The target is a bacterial DUF4926 domain-containing protein, and the sequence shown may be just one domain of it. Its binding site lies mostly on strands, where hydrophobic and acidic side chains sit together, and extends into an acidic loop.

Target sequence: MRSQVSFTLFDVVTLKVDIPEEKLLRGMQGVVIDIYETPEKAYEVEFCDDEGKTISQLALLPDQVG

The binder is a 126-residue nanobody (VHH), starting from this sequence: QVQLQESGGGLVQAGGSLRLSCAASGRVGKLLSMGWYRQAPGKEREFVATITTRDKIDYADSVKGRFTISRDNAKNTVYLQMNSLKPEDTAVYYCAADYLVLVEGGGGQFETKDYWGQGTQVTVSS

Backbone model:
């Protein structure tokens, strides 16, 4: 089921799916650092550890975050 | 805690230029962006310009082509070069910064917080 929530720059979002190749699990939090509108809506999301160090950064579709 | 210190404001004749600086000191998390807002007497505070740590820049329409925002990666410092100044640019200019911070007692949760300087007066005389 696709989420209808729209995010803006610097929103904190929660991963809704596992992404094992990035060592990311659902429930992990990231920050929106860019927004893409074409060819489809996507969010560049940076995931950080407790010290603010980047774990992973990737583009995610709206239904992958909440 | 974070402190934002503006400098560079003053009195200038119309058509002139000023360069504002804002330095962020202290640490509360990860800096995401810095920018400038302004407030003229009797008006609401309005957006002027922002720059992110990924160098994504945005300007208010009223200043495009006249103002240039830039930053120094090494110093957590943002600059606003203001050219072709008009009396309508007269305002207190505020530096603002957005940070990603860890929520105390939040079980590893983050939030974004904004921080503001005290403002610097820019007065453009005709």
């Amino acid at each position: 089921m696709r989420s209808q929530v729209s995010f803006t720059l610097f929103d904190v979002v929660t991963l809704k799916v596992d992404i094992p190749e990035e060592k990311l699990l659902r429930g992990m939090q990231g920050v929106v650092i860019d927004i893409y509108e074409t060819p489809e809506k996507a969010y560049e999301v940076e995931f950080c550890d407790d010290e603010g160090k980047t774990i992973s950064q990737l583009a995610l579709l709206p239904d992958q975050v909440g | 805690q974070v402190q934002l210190q503006e400098s560079g404001g003053g009195l200038v004749q119309a058509g002139g230029s000023l360069r504002l600086s804002c330095a962020a000191s202290g640490r509360v998390g990860k800096l995401l962006s810095m920018g400038w807002y302004r407030q003229a007497p009797g008006k609401e505070r309005e957006f002027v310009a922002t720059i992110t740590t990924r160098d994504k820049i945005d300007y208010a329409d009223s200043v495009k082509g006249r103002f240039t925002i830039s930053r120094d990666n090494a110093k957590n410092t943002v600059y606003l070069q203001m050219n072709s100044l008009k009396p309508e640019d007269t305002a207190v200019y505020y530096c603002a910064a957005d940070y990603l911070v860890l929520v105390e007692g939040g079980g590893g949760q983050f939030e974004t917080k904004d921080y503001w300087g005290q403002g610097t007066q820019v007065t453009v005389s005709s």

Numbering runs sequentially along each chain, not by an antibody scheme. The target's strands present Phe10, Val12, Val31, Ile33 and Cys48 alongside Gln29, Asp34 and Glu46, while its loop carries Asp49, Asp50, Glu51 and Thr54. All structures and binding changes here are computed, not measured. Each candidate is built on, and compared with, the current lead, meaning the best design so far.

## Candidate 1: L32V and G108N

In the binder, CDR1 Leu32 rests against target Phe10 and Val31, while CDR3 Gly108 grazes target Gln29 and Asp50. What is the verdict on L32V with G108N?

Strongly detrimental, by prediction. No reliable bound arrangement emerges, so new contacts cannot be read. Valine may be too short to reach leucine's hydrophobic partners, but either substitution could be responsible.

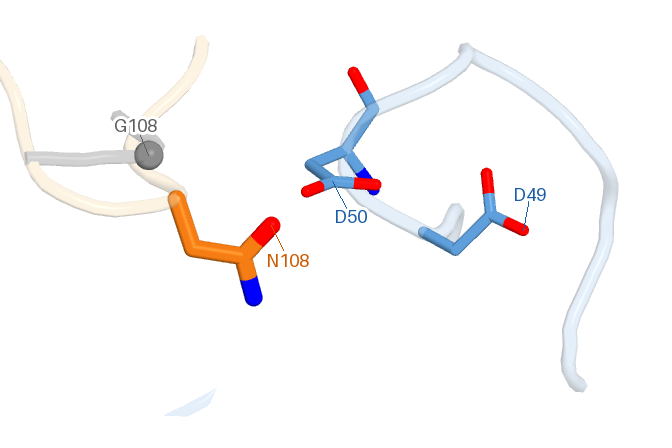
G108N near target Asp49 and Asp50, with the old side chain gray, the new one orange and target residues blue, as in all close-ups. Throughout, dashed lines are the polar contacts of just the one model drawn; a bond that most other predictions lack is treated as absent in the text.

## Candidate 2: S33A and L102P

Binder Ser33 in CDR1 contacts target Phe10, and Leu102 in CDR3 only brushes target Asp50. Were the binder to carry S33A and L102P, how would it fare?

Likely better than the current lead, and both substitutions are carried forward. Ala33 keeps the Phe10 contact, and Pro102 settles against Asp50. A methyl group may suit the aromatic ring better than a hydroxyl, and proline may steady the loop, though their effects cannot be separated.

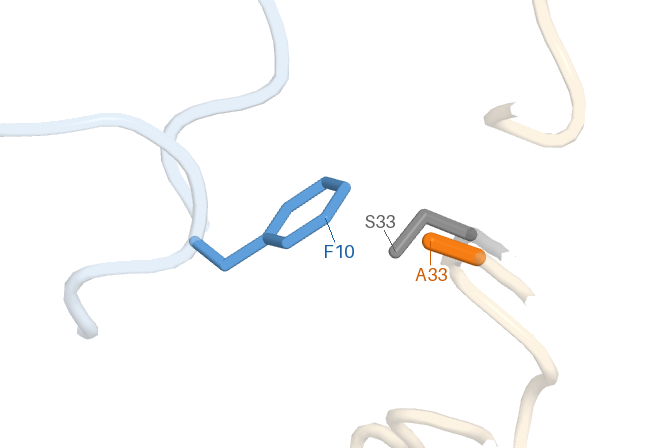
S33A beside target Phe10.

## Candidate 3: L32Y and R54Y

Binder Leu32 touches target Phe10 and Val31. In CDR2, Arg54 lies against target Ile33 and forms a salt bridge with Asp34. How do L32Y and R54Y rate?

Very harmful, most likely, and the binder cannot be placed with confidence. Tyrosine cannot replace arginine's charge and may crowd leucine's space; either could explain the drop.

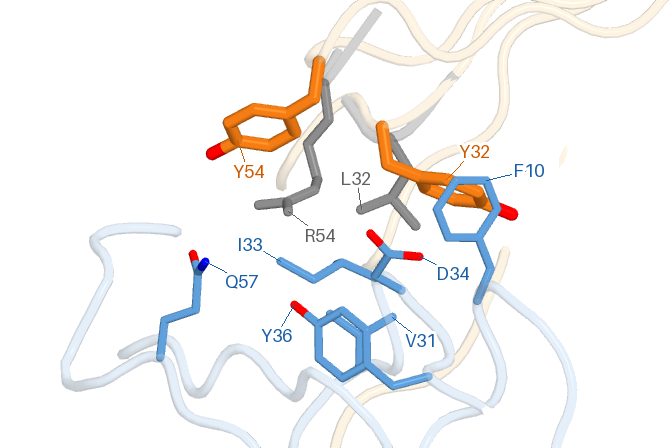
R54Y and L32Y overlaid on the earlier design's pose, with target Phe10, Val31, Ile33 and Asp34.

## Candidate 4: K30Y and G108V

Binder Lys30 in CDR1 makes a salt bridge with target Glu46 and a hydrogen bond to Thr54. Binder Gly108 skims target Gln29 and Asp50. What is the verdict on K30Y with G108V?

The prediction is strongly detrimental, with no dependable pose. Removing the positive charge beside Glu46 is a plausible cause, although a branched valine could also strain CDR3.

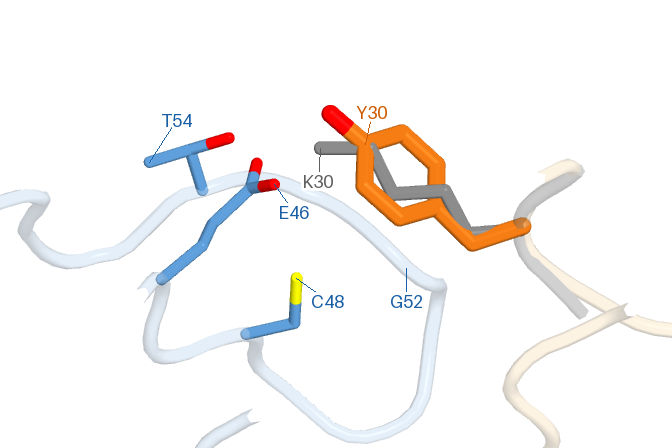
K30Y overlaid on the earlier design's pose, with target Glu46, Cys48, Gly52 and Thr54.

## Candidate 5: D58F and V103L

Neither Asp58 in the binder's CDR2 nor Val103 in its CDR3 touches the target consistently. How would a binder with D58F and V103L fare?

Likely worse than the current lead, and its placement is uncertain. The contacts do not explain this loss; an indirect effect on loop shape is possible.

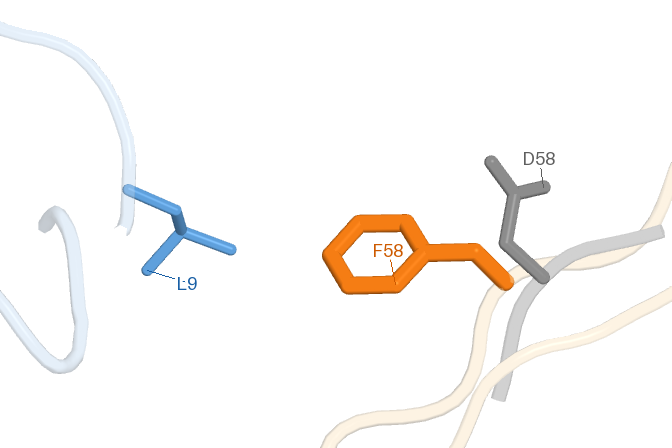
D58F with target Leu9.

## Candidate 6: L32W

Binder Leu32 sits against target Phe10 and Val31. How does L32W rate on its own?

Very harmful, most likely, leaving no well-defined complex. Here the loss belongs to one substitution. Tryptophan is also hydrophobic, so the position appears to depend on leucine's size and shape as well as its nonpolar character.

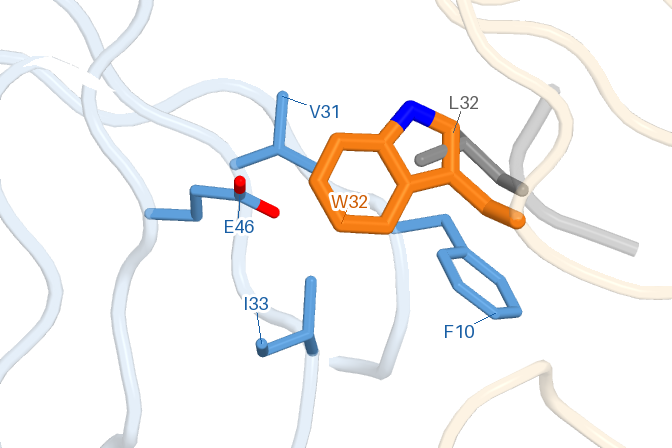
L32W among target Phe10, Val31, Ile33 and Glu46.

## Candidate 7: K30F and P102Y

Binder Lys30 pairs with target Glu46 and hydrogen-bonds to Thr54, while binder Pro102 leans on target Asp50. What is the verdict on K30F with P102Y?

Strongly detrimental, as computed, without a trustworthy pose. Phenylalanine can make neither of lysine's polar interactions, which would fit the K30Y result, but both candidates include a second substitution that may share the blame.

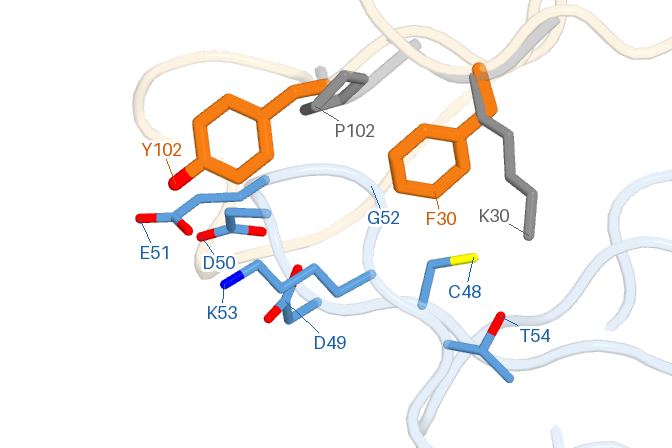
K30F and P102Y overlaid on the earlier design's pose, with target Cys48 through Thr54.

## Candidate 8: F110S

In the current lead, CDR3 Phe110 makes a backbone hydrogen bond to target Gln29. Were the binder to carry F110S, how would it fare?

Likely far worse, with no settled binding mode. Serine retains the backbone groups, so that bond alone does not explain the result. The ring may support CDR3 or cover nearby nonpolar surface, as it does at target Val12 and Cys48 in the starting design.

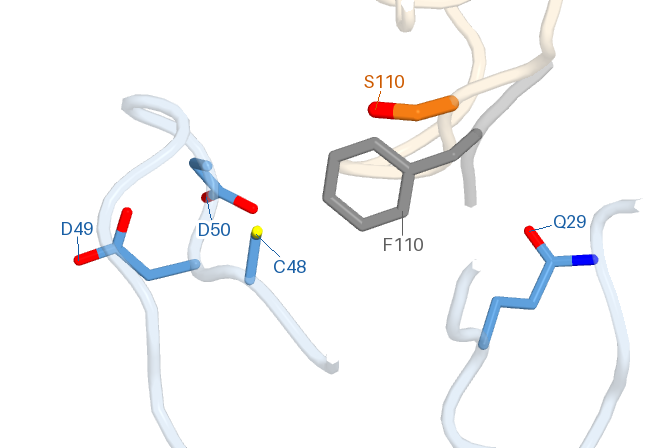
F110S near target Gln29, Cys48, Asp49 and Asp50.

## Candidate 9: T53Y and G108R

Binder Thr53 in CDR2 has no persistent target partner, and Gly108 scarcely reaches target Gln29 and Asp50. How do T53Y and G108R rate?

Neutral, most likely, so neither is kept. Tyr53 meets target Ile33 and hydrogen-bonds to Glu46, and Arg108 lies against target Asp49 and Ile55. However, binder Leu32 loses contact with target Val31, which may cancel those gains.

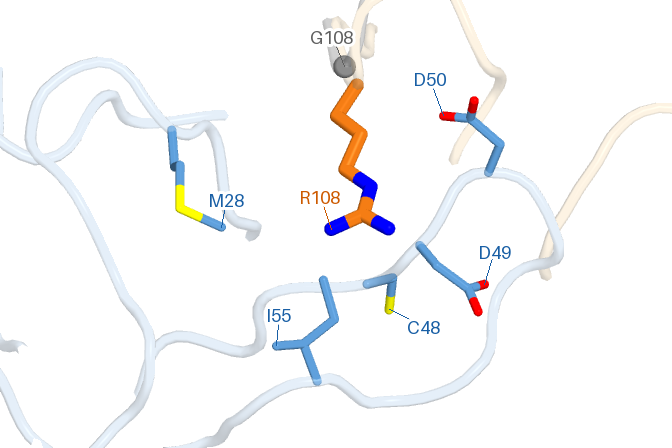
G108R with target Met28, Cys48, Asp49, Asp50 and Ile55.

## Candidate 10: P102N

Binder Pro102 rests against Asp50 in the target's acidic loop. What is the verdict on P102N?

Beneficial, by prediction, and it joins the current lead. Asn102 hydrogen-bonds to the backbone of Asp50. Binder Gly108 also gains a backbone hydrogen bond to Asp50, and binder Phe110 reaches target Val12. Unlike proline, asparagine can donate hydrogen bonds, which probably helps CDR3 settle along this polar loop.

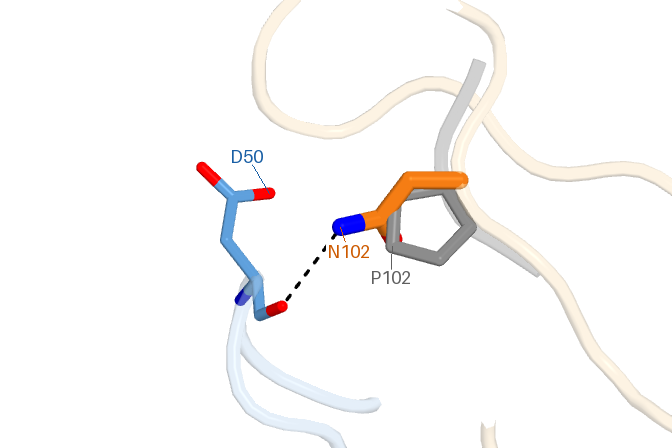
P102N beside target Asp50.

## Candidate 11: L32I and T112E

Binder Leu32 contacts target Phe10 and Val31. In CDR3, Thr112 touches the same Phe10 and hydrogen-bonds to its backbone. How would the binder fare with L32I and T112E?

Likely far worse than the current lead, and no clear pose results. Isoleucine branches closer to the backbone than leucine, while glutamate brings charge to a nonpolar patch. Either may disturb the fit around Phe10.

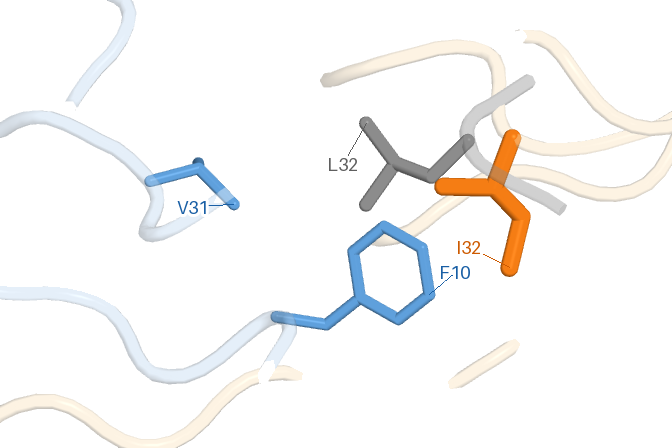
L32I with target Phe10 and Val31.

## Candidate 12: L32F and D98E

Binder Leu32 and CDR3 Asp98 both lie against target Phe10, with Leu32 also meeting target Val31. How do L32F and D98E rate?

Very harmful, most likely, with the binding geometry unresolved. Both side chains grow, so crowding around Phe10 is a reasonable inference.

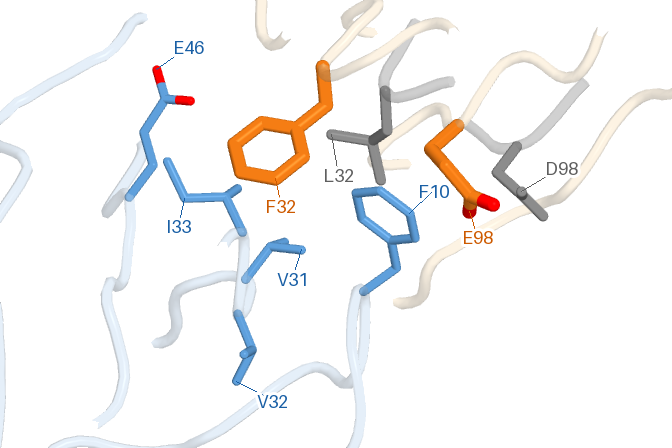
L32F and D98E with target Phe10, Val31, Ile33 and Glu46.

## Candidate 13: N102E and E111R

Binder Asn102 hydrogen-bonds to the backbone of target Asp50, and CDR3 Glu111 just grazes target Val12. What is the verdict on N102E with E111R?

Strongly detrimental, as modelled. Arg111 still hardly reaches Val12, while Glu102 puts a negative charge near Asp50. Binder Lys30 gains contact with target Glu46, but it and binder Thr112 lose their hydrogen bonds to the target backbone at Gly52 and Phe10, respectively. Binder Phe110 also leaves Val12. Repulsion from the acidic loop is a likely contributor, though it is not tested alone.

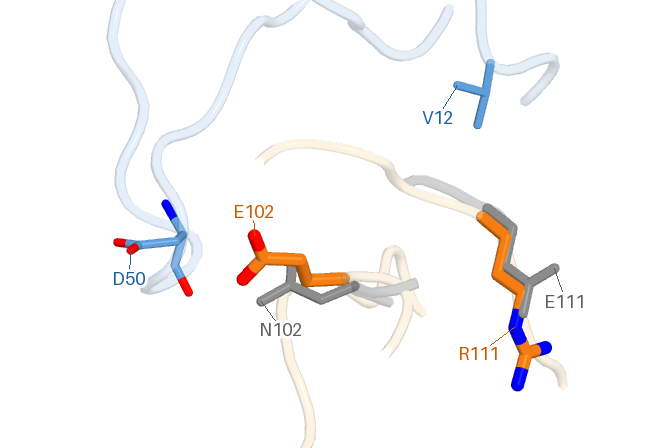
N102E and E111R with target Val12 and Asp50.

## Candidate 14: D98L and L100F

In the binder's CDR3, Asp98 touches target Phe10 and Leu100 touches target Val31. Were the binder to carry D98L and L100F, how would it fare?

Likely far better than the current lead, and both are carried forward. Leu98 stays against Phe10, while Phe100 spans target Val12, Gly30, Val31 and Cys48. Leucine probably avoids the cost of burying a charge, and the ring covers more nonpolar surface, but the credit belongs to the pair.

Elsewhere, binder Arg54 regains its salt bridge with target Asp34, and binder Lys30 and Asn102 press against target Glu46 and Asp50, respectively. Hydrogen bonds from binder Lys30, Arg54 and Gly108 to target Gly52, Gln57 and Asp50, in that order, are lost.

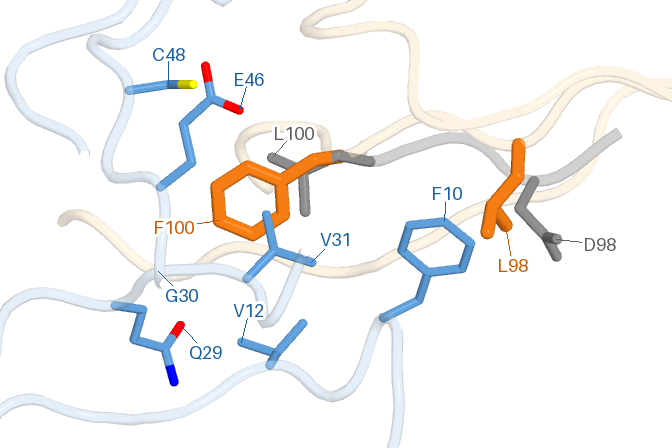
L100F and D98L with target Phe10, Val12, Gly30, Val31 and Cys48.

## Candidate 15: F100D

Binder Phe100 now covers target Val12, Gly30, Val31 and Cys48. How does F100D rate?

Very harmful, most likely, with no convincing bound pose. Aspartate is probably too small to cover this patch, and its carboxylate would shed water with little in return.

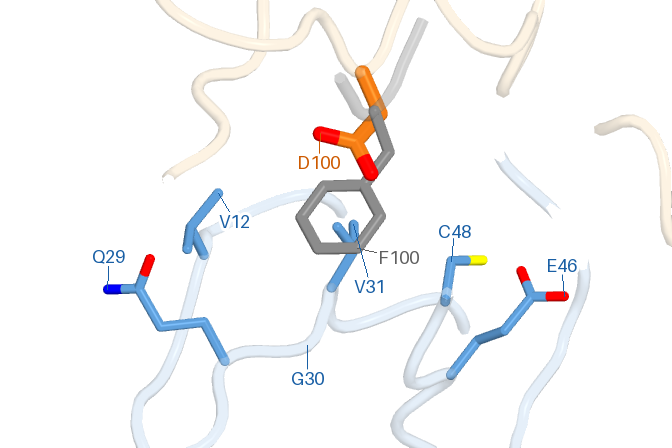
F100D with target Val12, Gly30, Val31, Glu46 and Cys48.

## Candidate 16: F100E

Binder Phe100 faces that same patch around target Val31, and glutamate is one methylene longer than aspartate. What is the verdict on F100E?

Strongly detrimental, by prediction, and the complex is again poorly defined. Extra reach offers no rescue, suggesting that an acid is a poor replacement for the ring on this nonpolar surface near target Glu46.

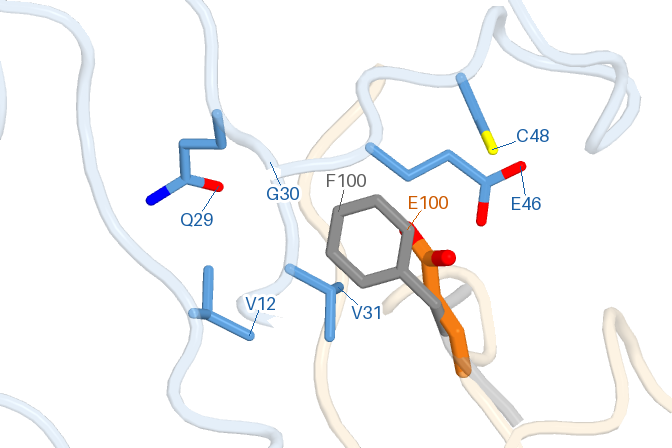
F100E with target Val12, Gly30, Val31, Glu46 and Cys48.

## Candidate 17: F100H and F110Q

Binder Phe100 covers the patch around target Val31. Binder Phe110 rests on target Gln29 and Cys48, with a backbone hydrogen bond to Gln29. How would the binder fare with F100H and F110Q?

Likely far worse than the current lead, with no secure placement. Histidine keeps a ring, but both replacements are more polar, and together they may remove the hydrophobic cover around Cys48.

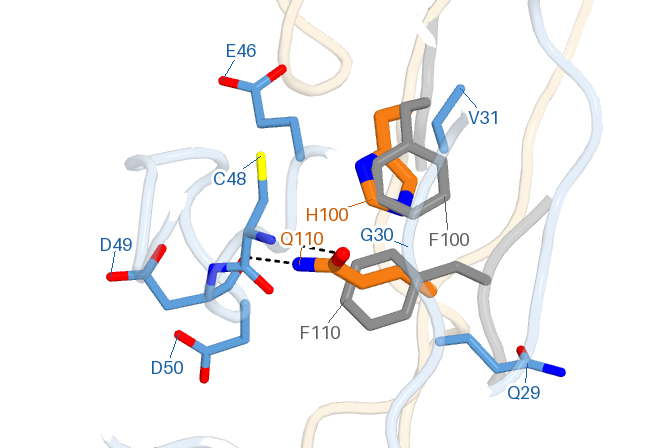
F100H and F110Q with target Gln29, Gly30, Val31 and Cys48.

## Candidate 18: F100D and T112W

Binder Phe100 contacts target Val12, Gly30, Val31 and Cys48, whereas binder Thr112 now only skims target Phe10, Val12 and Val31. How do F100D and T112W rate?

Very harmful, most likely, and no reliable pose is found. F100D alone already causes a large predicted loss. Tryptophan does not make up for it, and its own effect remains unknown.

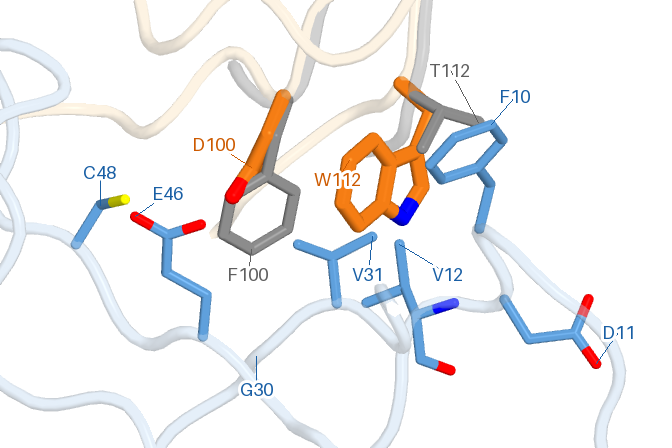
F100D and T112W overlaid on the earlier design's pose, with target Phe10, Val12, Val31 and Cys48.

## Candidate 19: R54H and T112L

Binder Arg54 lies on target Ile33 and forms a salt bridge with Asp34, while binder Thr112 brushes target Phe10, Val12 and Val31. What is the verdict on R54H with T112L?

Detrimental, as computed. His54 keeps the Ile33 contact and hydrogen-bonds to target Gln57, but lacks the salt bridge. Leu112 fits against target Phe10 and Val12. The lost charge pair may outweigh this added packing.

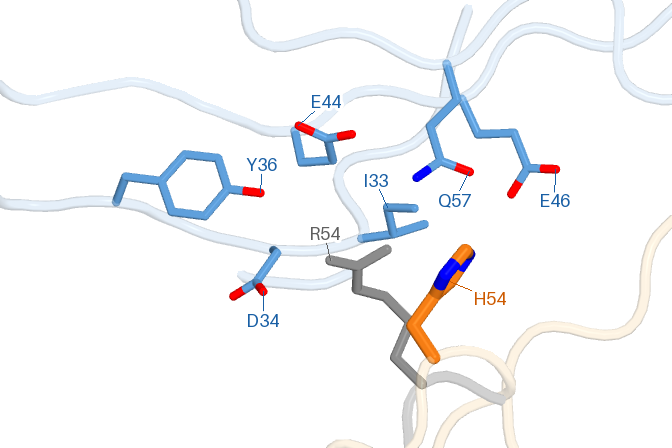
R54H with target Ile33, Asp34, Tyr36 and Gln57.

## The overall best design

Candidate 14 ranks highest, carrying S33A, D98L, L100F and L102N (by way of proline). It is predicted to bind far better than the start, with a confidently modelled interface.

Its sequence: QVQLQESGGGLVQAGGSLRLSCAASGRVGKLLAMGWYRQAPGKEREFVATITTRDKIDYADSVKGRFTISRDNAKNTVYLQMNSLKPEDTAVYYCAALYFVNVEGGGGQFETKDYWGQGTQVTVSS

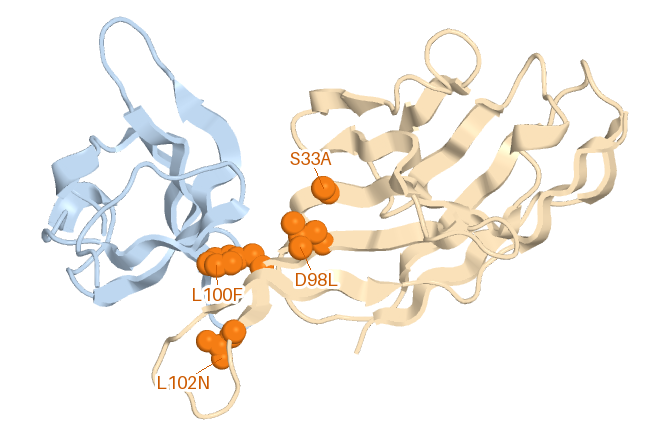
The whole final complex, with the target pale blue, the binder pale orange and side chains that differ from the start as orange spheres.

## What this target wants from a binder

The predictions favor a closely fitted nonpolar center. Binder Leu32, Ala33, Thr52 and Leu98 gather around target Phe10, while binder Phe100 covers target Val12, Gly30, Val31 and Cys48. They also favor keeping binder Leu32 and Phe110: every candidate replacing either fares far worse, although only L32W and F110S are tested alone.

Around that center, they favor partners for the target's acids: positive binder Lys30 for target Glu46, positive binder Arg54 and Lys56 for target Asp34, and a neutral hydrogen-bonding side chain, binder Asn102, for target Asp50. The case for Thr52 and Lys56 rests on modelled contacts alone.

They disfavor acids at binder position 100 and extra bulk at 32. On the weaker evidence of paired substitutions, they also disfavor an acid at 102 and giving up the positive charge at 30 or 54.